# Designing an antibody Fv against Smed_3545

The target is the UPF0102 protein Smed_3545 from Sinorhizobium medicae.

Target sequence: MKAERSDDLKLKALKRGHLAEYRAALCLILKGYRIVAMRYRTRLGEIDIIARRGDLIACVEVKARRSFDDAIFAVSSTAQRRIRAASEVWLSRQGDFHRLSLRYDIVAVMPWRWPRHLTDAF

Starting Fv, numbered sequentially along each chain: VH: QVQLVQSGAEVKKPGSSVKVSCKASGGTSTIMLIHWVRQAPGQGLEWMGEIFLIVGKKDYNQRFKGRVTITADESTSTAYMELSSLRSEDTAVYYCARLDYRRGGRFFDIWGQGTLVTVSS VL: DIVMTQTPLSLSVTPGQPASISCRSSQSLLTSDGYSRLHWYLQKPGQSPQLLIYERRYLFSGVPDRFSGSGSGTDFTLKISRVEAEDVGVYYCMQLYEALITFGQGTKLEIK

The predicted pose of the binder on its target:
């Protein structure tokens, strides 16, 4: 009972104030990415984190969930289209876009566990 | 799944213009980076330019400076390439192609069927 | 401009024999992430180009595994372990390292 309540409070705290996104960003930084944008919004869609490592751009969906399996299956086809649209808007504005390639990732942020990074998730 | 379908062959006189269309259909995506490449008879491939369909941002090969105009209509998922001041050496098959920049790569994965443009008196 | 030079420009091969096509770029195509922005296309008679090998070495979906790519830096090779009749056409290398995209001159492969 205390463990379930504690997990719920932690999960709520992760979602409130965007703590999950900051934990995901830290995970990416430790893996050698530079954070290019947080909560990137356009008329066509939005991306939680845009991160760069060399010429690779990771467009990251952050999921705060109880388990990794839940996080993997959370990105709907509609959300995927919106993320892809926003990423093309972002890409088109880069001076070096000719060199860049994109990857669409999930970072699952879970209570009491280190974030897990699923590359090329969608 | 995604297909690029181009407009039909054209015969043009020197000094005139041609506008070739490239419509993206099928699949889930109308969001594409479309490139134009031409091939003169018996010769190799030559890149002409590119356009982001969604935002209309374009870039050109400077060899065609001032003669090529690439546009897009995002509502119909169609890219257009217009070549003006046509010369006989512009006789070629004109291709559109999608650049796939995903999964860490950058390559053309889908090509249109090509449009023959013949420039003759 | 990155100049792409293919050799040979023409190749006649007996069916079942290997073939090798070289491509040289005027500058390195290597990215900071270790990818080589070099791709191989086949244009069969009367058709649009089709992708065979991307990023120097990866086989595109549906391409027979008798095709392979290798090389590094500025020197790249496409190999066909056993040439078949369906392999007839013109082979192009292409670089996508910079804004100006350039192709090799093409290598016409014919069956003897």
């Amino acid at each position: 009972m205390k463990a379930e309540r504690s997990d719920d409070l932690k999960l709520k705290a992760l979602k409130r104030g965007h703590l999950a996104e900051y934990r995901a960003a830290l995970c990416l930084i430790l893996k050698g990415y530079r954070i290019v944008a947080m909560r990137y919004r356009t008329r066509l869609g939005e991306i939680d984190i845009i991160a760069r490592r060399g010429d690779l751009i990771a467009c990251v969906e952050v999921k705060a969930r109880r388990s990794f399996d839940d996080a993997i299956f959370a990105v709907s086809s509609t959300a995927q289209r919106r993320i892809r649209a926003a990423s093309e808007v972002w890409l088109s504005r880069q001076g070096d876009f000719h060199r860049l390639s994109l990857r669409y990732d999930i970072v699952a942020v879970m209570p009491w566990r280190w974030p897990r990074h699923l590359t090329d998730a969608f | 799944q995604v297909q690029l379908v181009q407009s039909g062959a054209e015969v043009k006189k020197p000094g005139s213009s041609v506008k070739v269309s490239c419509k993206a259909s099928g699949g889930t995506s109308t969001i594409m980076l479309i490139h134009w490449v031409r091939q003169a008879p018996g010769q190799g491939l030559e890149w002409m330019g590119e356009i982001f369909l969604i935002v209309g941002k374009k870039d050109y090969n400077q060899r065609f400076k001032g003669r090529v105009t690439i546009t897009a209509d995002e509502s119909t998922s169609t890219a257009y390439m217009e070549l003006s001041s046509l010369r006989s050496e512009d006789t070629a098959v004109y291709y559109c192609a999608r650049l796939d920049y995903r999964r860490g790569g950058r390559f053309f994965d889908i090509w249109g069927q090509g449009t023959l443009v013949t420039v003759s008196s | 401009d990155i100049v792409m030079t293919q050799t040979p420009l023409s190749l006649s091969v007996t069916p079942g024999q290997p073939a090798s096509i070289s491509c040289r770029s005027s500058q390195s195509l290597l990215t900071s992430d270790g990818y080589s922005r070099l791709h191989w296309y086949l244009q069969k008679p009367g058709q649009s180009p089709q992708l065979l090998i991307y990023e120097r070495r990866y086989l595109f979906s549906g391409v027979p595994d008798r095709f392979s790519g290798s090389g590094s830096g500025t020197d790249f090779t496409l190999k066909i372990s056993r040439v078949e009749a369906e392999d007839v056409g013109v082979y192009y290398c292409m670089q996508l390292y910079e804004a100006l995209i350039t192709f090799g001159q093409g290598t016409k492969l014919e069956i003897k």

All structures and binding effects described here are computed, not measured.

## Step 1: heavy I31M

What happens when heavy Ile31, which rests against target Glu88, becomes a flexible methionine? Predicted affinity is essentially unchanged. Met31 hydrogen-bonds to Glu88 through its backbone, which needs no particular side chain. The starting design remains the template, the best design so far, on which each step builds.

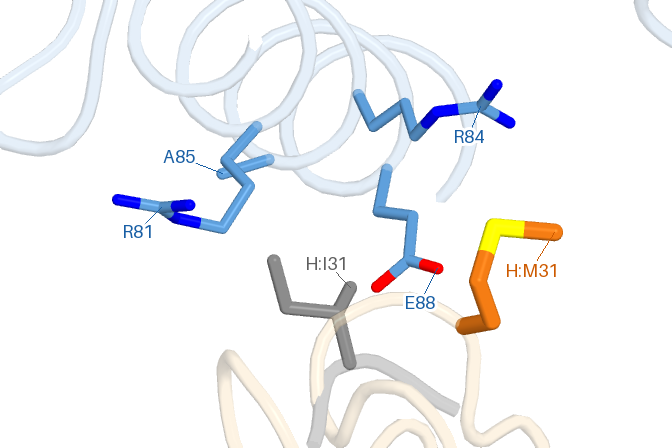
Heavy I31M near target Arg81, Arg84, Ala85 and Glu88, with the old side chain gray, the new one orange and target residues blue. In every panel, a dashed line is a polar contact in that particular model; a bond that most other predictions lack is treated as absent in the text.

## Step 2: heavy F52Q + light D33L

Heavy Phe52 lies against target Leu91, Ser92 and Phe97, while light Asp33 hydrogen-bonds to the backbone of target Asp55 and Leu56. Can glutamine and leucine stand in? The pair is predicted to diminish binding sharply and is dropped. The antibody can no longer be placed reliably, so its new contacts are unknown. Losing an aromatic ring from a largely hydrophobic patch is a plausible cause, though neither mutation is tested alone.

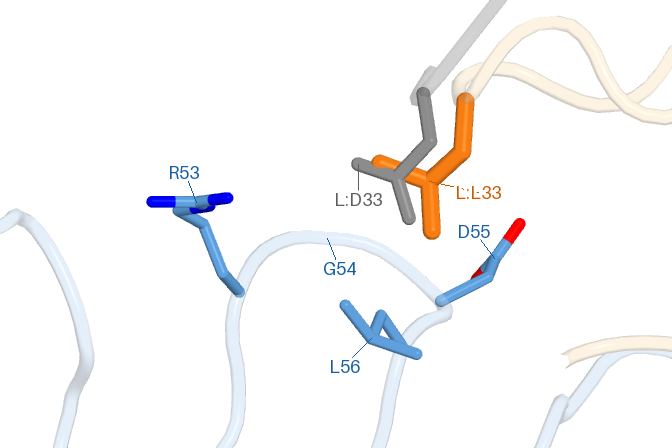
Light D33L beside target Arg53, Gly54, Asp55 and Leu56.

## Step 3: heavy D59Q

Does it matter whether heavy Asp59, a hydrogen-bond partner of target His98, becomes glutamine? The modelled interaction gets slightly weaker, so aspartate stays. Gln59 keeps the bond and also leans on the histidine, hinting that a shorter or negatively charged partner suits it better.

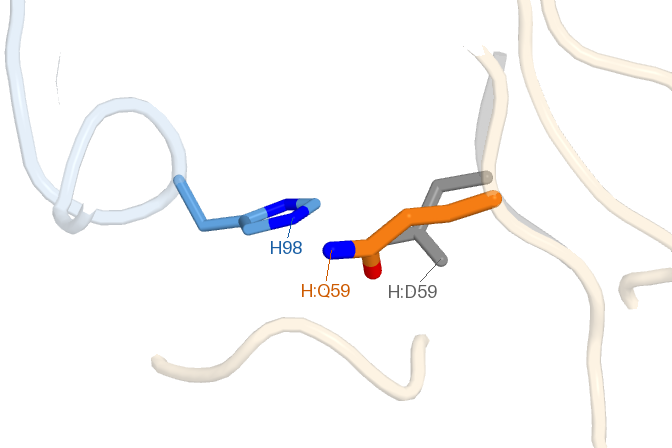
Heavy D59Q next to target His98.

## Step 4: heavy M32S

Heavy Met32 only grazes target Glu88. What does a small hydroxyl side chain do here? The mutation is computed to be neutral and is set aside. Ser32 touches and hydrogen-bonds to Glu88, but bonds lost elsewhere may offset this.

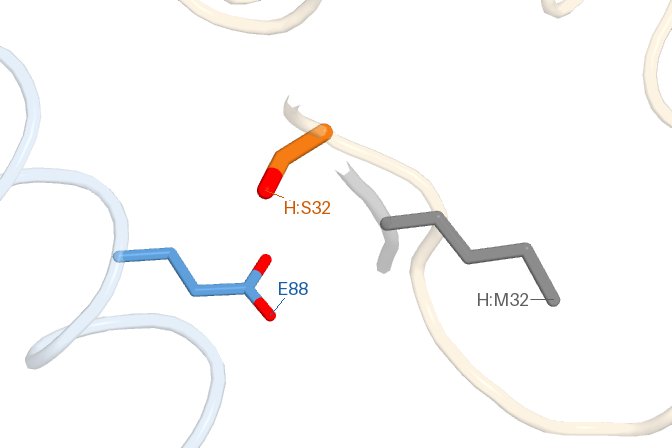
Heavy M32S next to target Glu88.

## Step 5: heavy I31W

How does a bulky tryptophan compare with heavy Ile31 against target Glu88? Predicted affinity holds steady, and the template is unchanged. Trp31 contacts Glu88 and bonds to it through both backbone and side chain. There seems to be room for bulk, but no reward for it.

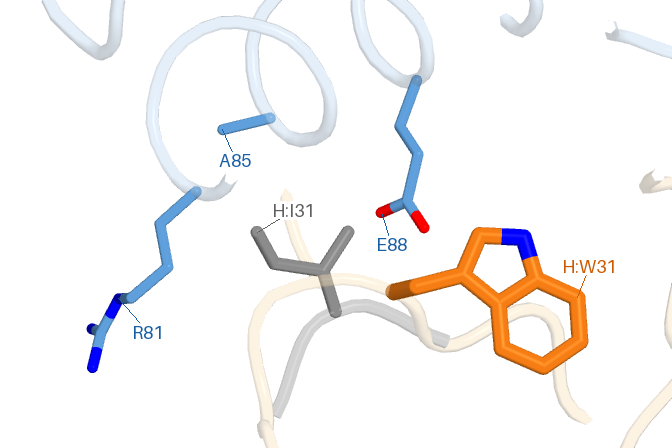
Heavy I31W near target Arg81, Ala85 and Glu88.

## Step 6: heavy K57D + light D33Y

Heavy Lys57 touches target Ser92 and Phe97 and bonds to the Ser92 backbone; light Asp33 bonds to the backbone of target Asp55 and Leu56. What do a charge reversal and a tyrosine bring? The modelled interface deteriorates slightly, and neither is kept. Asp57 bonds to Ser92 and forms a salt bridge with target Arg93 but leaves Phe97, while Tyr33 trades hydrogen bonds for packing. The gains may not quite cover the losses.

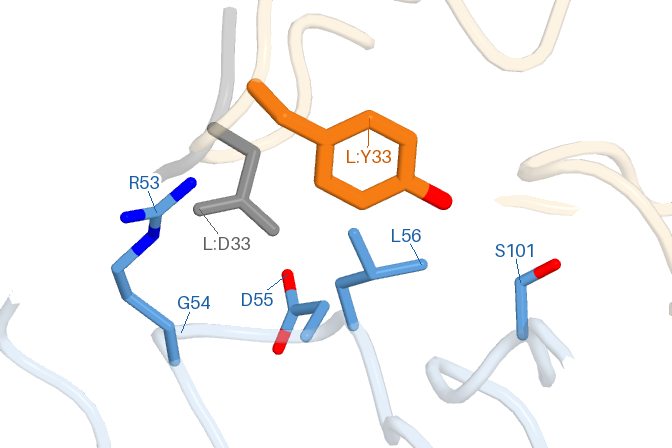
Light D33Y near target Arg53, Asp55, Leu56 and Ser101.

## Step 7: heavy I31S

What if heavy Ile31, against target Glu88, shrinks to serine? Predicted affinity increases slightly, and this design becomes the template. Ser31 keeps the contact and adds a hydrogen bond. Tryptophan also bonded there without benefit, so the advantage may lie in being small as well as polar.

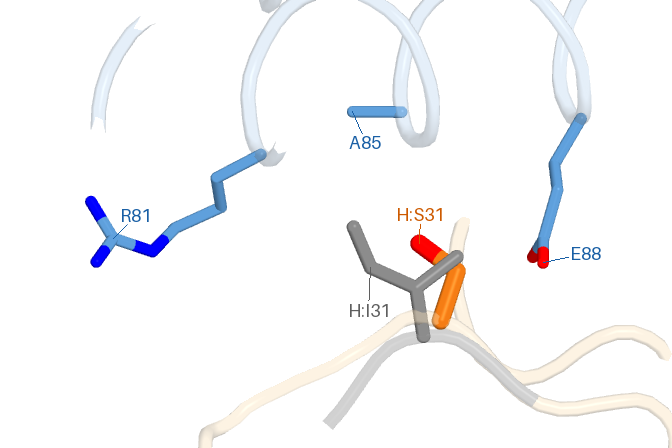
Heavy I31S near target Arg81, Ala85 and Glu88.

## Step 8: heavy M32S + heavy R102Y + light D33S

The backbone of heavy Met32 now bonds to target Glu88, heavy Arg102 sits near the like-charged target Arg84, and light Asp33 bonds to the target Leu56 backbone. What follows from replacing all three? The combination is predicted to boost binding and is carried forward.

Ser32 and Tyr102 hydrogen-bond to Glu88, the tyrosine settles against target Leu102 and Tyr104, and light Ser33 bonds to the target Asp55 backbone. Exchanging charge repulsion for aromatic packing is a reasonable explanation, especially as M32S alone was neutral earlier, but the individual contributions are unresolved.

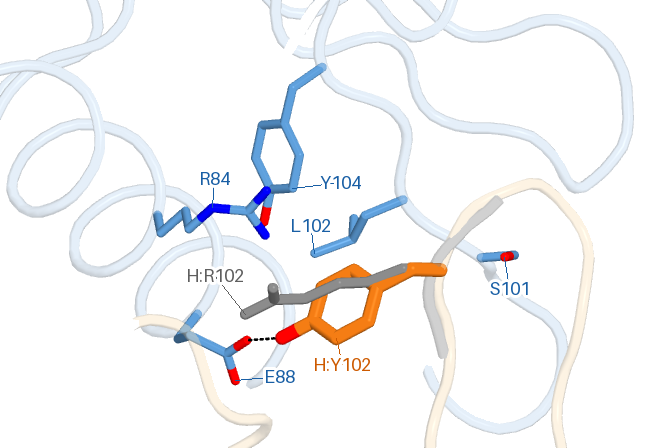
Heavy R102Y among target Arg84, Glu88, Leu102 and Tyr104.

## Step 9: heavy S31D + heavy V55T

In this template, heavy Ser31 just brushes target Glu88, as heavy Val55 does target Val89 and Ser92. How do aspartate and threonine fare? Predicted affinity decreases, and the pair is discarded. Thr55 fits against both neighbors and hydrogen-bonds to Ser92, but Asp31 puts a negative charge beside Glu88. That repulsion is the likelier cause.

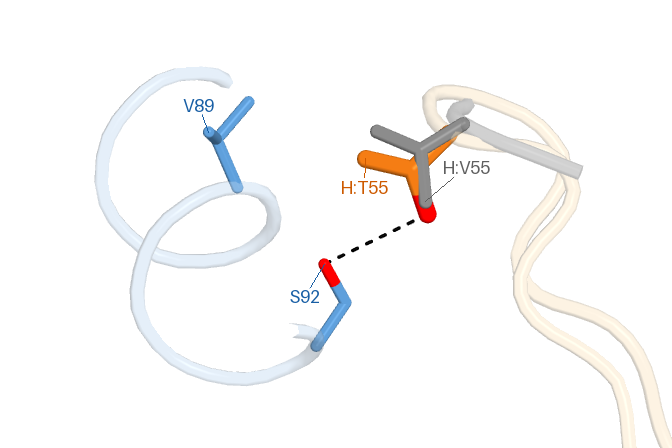
Heavy V55T beside target Val89 and Ser92.

## Step 10: heavy F52Y

What does a hydroxyl add to heavy Phe52, whose ring covers target Leu91, Ser92 and Phe97? The modelled interaction is about as strong as before, so phenylalanine stays. Tyr52 preserves the packing and bonds to target Glu88, while heavy Ser32 loses its own bond there, perhaps an even exchange.

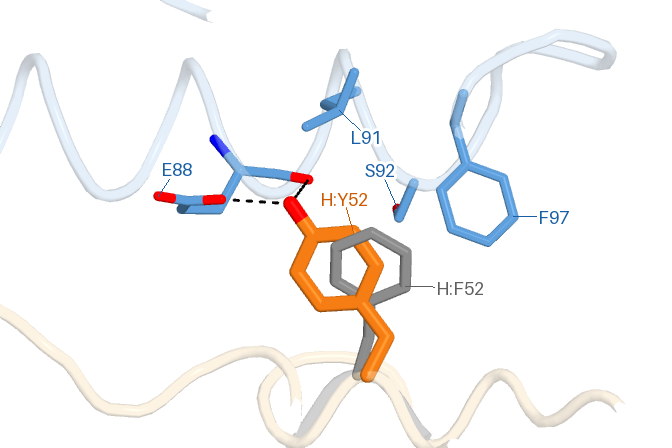
Heavy F52Y among target Glu88, Leu91, Ser92 and Phe97.

## Step 11: heavy R103F

Heavy Arg103 pairs its backbone with target Leu102 and forms a salt bridge with target Asp120, but also lies near target Arg84. Is an uncharged ring preferable? The mutation is computed to be unfavorable and is not kept. Phe103 retains the backbone pairing and touches the target's Arg103 and Asp120, but cannot form the salt bridge, which probably outweighs any relief from repulsion.

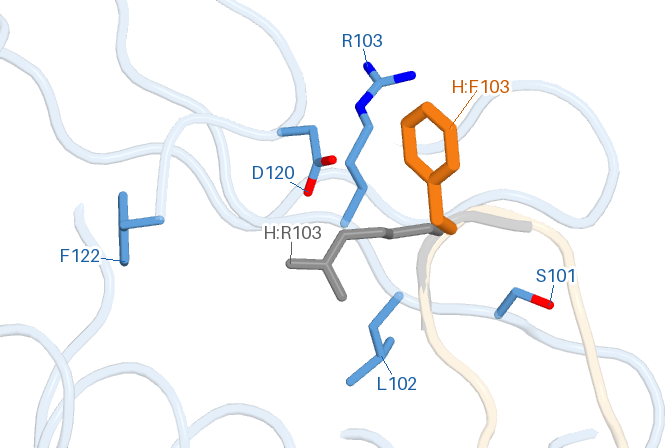
Heavy R103F near target Leu102, Arg103 and Asp120.

## Step 12: heavy S29Y

Heavy Ser29 hydrogen-bonds to target Arg84. Does tyrosine make a difference? Predicted binding hardly moves, and serine remains. Tyr29 lies along target Arg81 and Arg84, apparently replacing a hydrogen bond with packing of similar value.

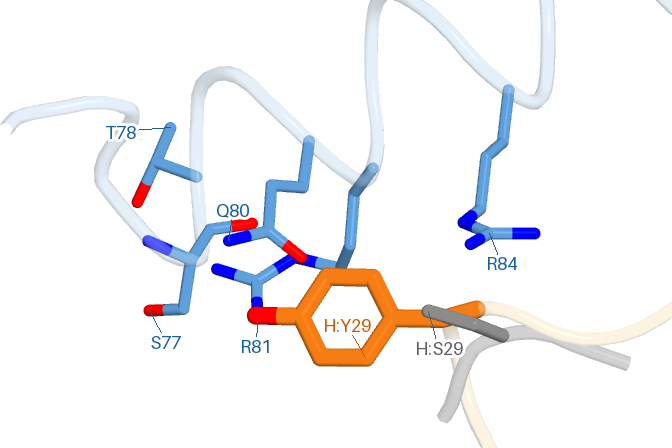
Heavy S29Y near target Gln80, Arg81 and Arg84.

## Step 13: heavy V55T + light Y97L

Heavy Val55 has only marginal contact with target Val89 and Ser92, as does light Tyr97 with target Arg99. What comes of threonine and leucine together? The modelled interface improves, and both enter the template.

Thr55 nestles against Val89 and Ser92 and hydrogen-bonds to the serine, while Leu97 only skims target His98 and Arg99. Threonine is shaped like valine but carries a hydroxyl, which plausibly suits this partly polar spot. A contribution from Leu97 cannot be excluded.

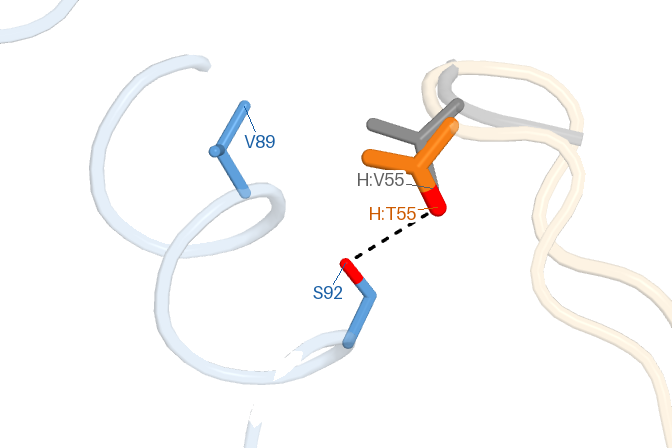
Heavy V55T with target Val89 and Ser92.

## Step 14: heavy F107Y + light T31S

Heavy Phe107 has no lasting target contact, and light Thr31 scarcely reaches target Asp55. Do conservative swaps register here? Predicted affinity stays level, and neither is adopted. Tyr107 still lacks a steady contact and light Ser31 remains marginal, consistent with peripheral roles.

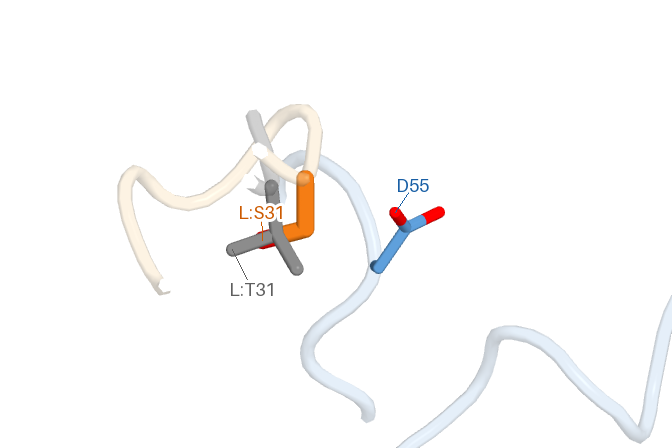
Light T31S beside target Asp55.

## Step 15: heavy L33R + heavy K57N

Heavy Leu33 grazes target Glu88, and heavy Lys57 rests on target Ser92. What if the first gains a positive charge and the second loses one? The modelled interaction gets weaker, so the template stands. Asn57 bonds to the Ser92 backbone, but Arg33 only brushes target Glu88, Leu91, Phe97 and His98, forming no salt bridge. Heavy Glu50, Phe52 and Ile54 each lose some packing, suggesting that the pair unsettles their loop.

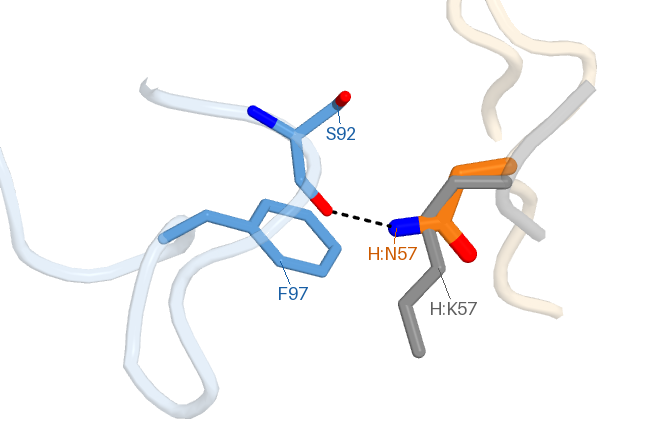
Heavy K57N near target Ser92 and Phe97.

## Step 16: heavy T28E + heavy S29E + heavy R106Q

Heavy Thr28 has no stable contact, and heavy Ser29 just reaches target Arg84. Heavy Arg106 bonds to the backbone of target Phe97, His98 and Leu100 and lies against His98 and Arg99. How does a shift toward negative charge play out? It is predicted to diminish binding and is left behind.

Glu28 forms a salt bridge with target Arg81, and Glu29 bonds to the target Ala85 backbone. Gln106 keeps the backbone bonds but leaves Arg99, and heavy Ser32 loses its bonds to target Glu88. Arginine may suit the backbone carbonyls better, or the glutamates may displace their own loop.

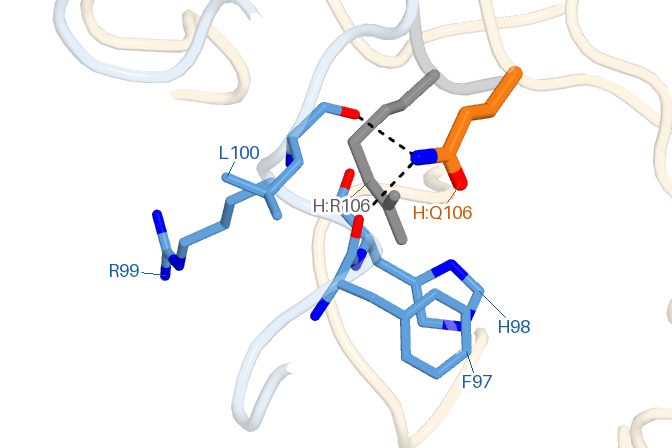
Heavy R106Q among target Phe97, His98, Arg99 and Leu100.

## Step 17: heavy S32R + light S33N

Heavy Ser32 bonds to target Glu88 through backbone and side chain, while light Ser33 skims target Arg53, Asp55 and Leu56. What do longer polar side chains offer? The pair is computed to be about neutral and is not retained. Asn33 bonds to the backbone of those same neighbors, whereas Arg32 keeps only the backbone bond to Glu88. Gains and losses may cancel.

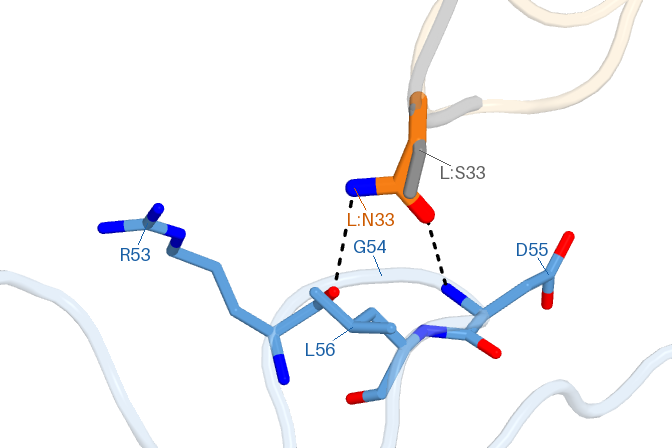
Light S33N beside target Arg53, Gly54, Asp55 and Leu56.

## Step 18: heavy E50W + heavy G104F

Heavy Glu50 touches target Phe97, and the heavy Gly104 backbone bonds to target Ser101. Do aromatic rings suit these positions? Predicted affinity decreases, and both are dropped. Trp50 still contacts Phe97, but Phe104 and heavy Tyr101 lose their backbone bonds to Ser101. The loop may need glycine's small size or flexibility, although tryptophan could share the blame.

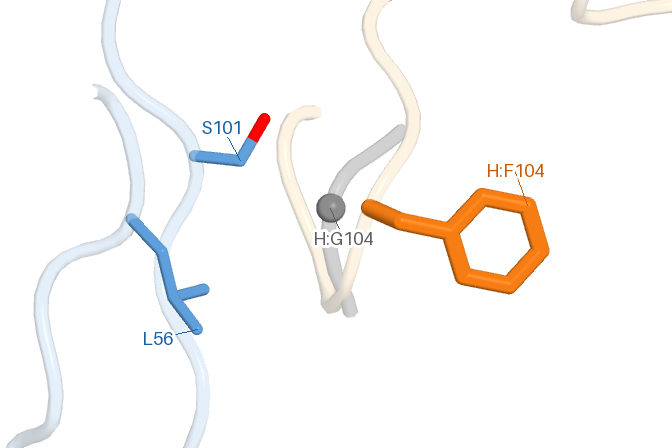
Heavy G104F near target Leu56 and Ser101.

## What does this target want from a binder?

The best design comes from step 13 and carries heavy I31S + M32S + V55T + R102Y and light D33S + Y97L. Its predicted binding is far stronger than the starting design's, and its interface is modelled with confidence.

Final Fv: VH: QVQLVQSGAEVKKPGSSVKVSCKASGGTSTSSLIHWVRQAPGQGLEWMGEIFLITGKKDYNQRFKGRVTITADESTSTAYMELSSLRSEDTAVYYCARLDYYRGGRFFDIWGQGTLVTVSS VL: DIVMTQTPLSLSVTPGQPASISCRSSQSLLTSSGYSRLHWYLQKPGQSPQLLIYERRYLFSGVPDRFSGSGSGTDFTLKISRVEAEDVGVYYCMQLLEALITFGQGTKLEIK

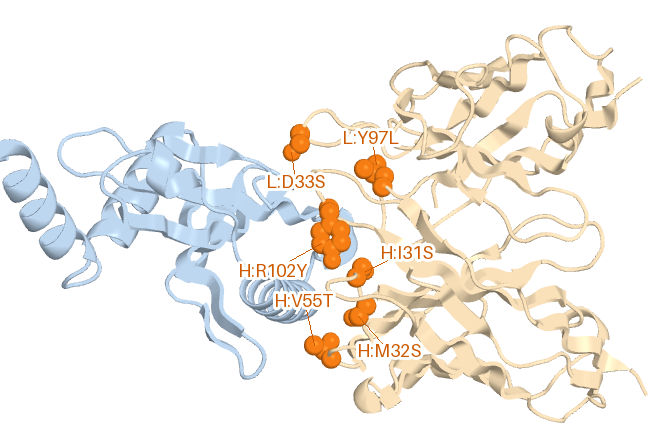
The whole final complex, with the target pale blue, the binder pale orange and side chains that differ from the start as orange spheres.

The heavy chain carries most of the modelled interface. In its CDR-H3 loop, residues 101 and 103 to 105 make backbone hydrogen bonds along the target strand at Ser101 and Leu102. The predictions favor designs with tyrosines at heavy 101 and 102 against target Leu91, Leu102 and Tyr104, and arginine at heavy 103 for target Asp120. They also favor keeping heavy Gly104 and Arg106, though that evidence comes from combined mutations.

Along the target helix, the predictions favor an aromatic ring at heavy 52, hydrophobic heavy Ile54 beside it, threonine at heavy 55 for target Ser92, and small polar residues at heavy 31 and 32 near target Glu88, although both positions tolerate larger ones.

They disfavor designs that put an acid at heavy 31, remove the salt bridge to target Asp120, or add bulk at heavy 33, 50 and 104. Extra contacts alone are a poor guide, since new hydrogen bonds and salt bridges often come with no predicted gain.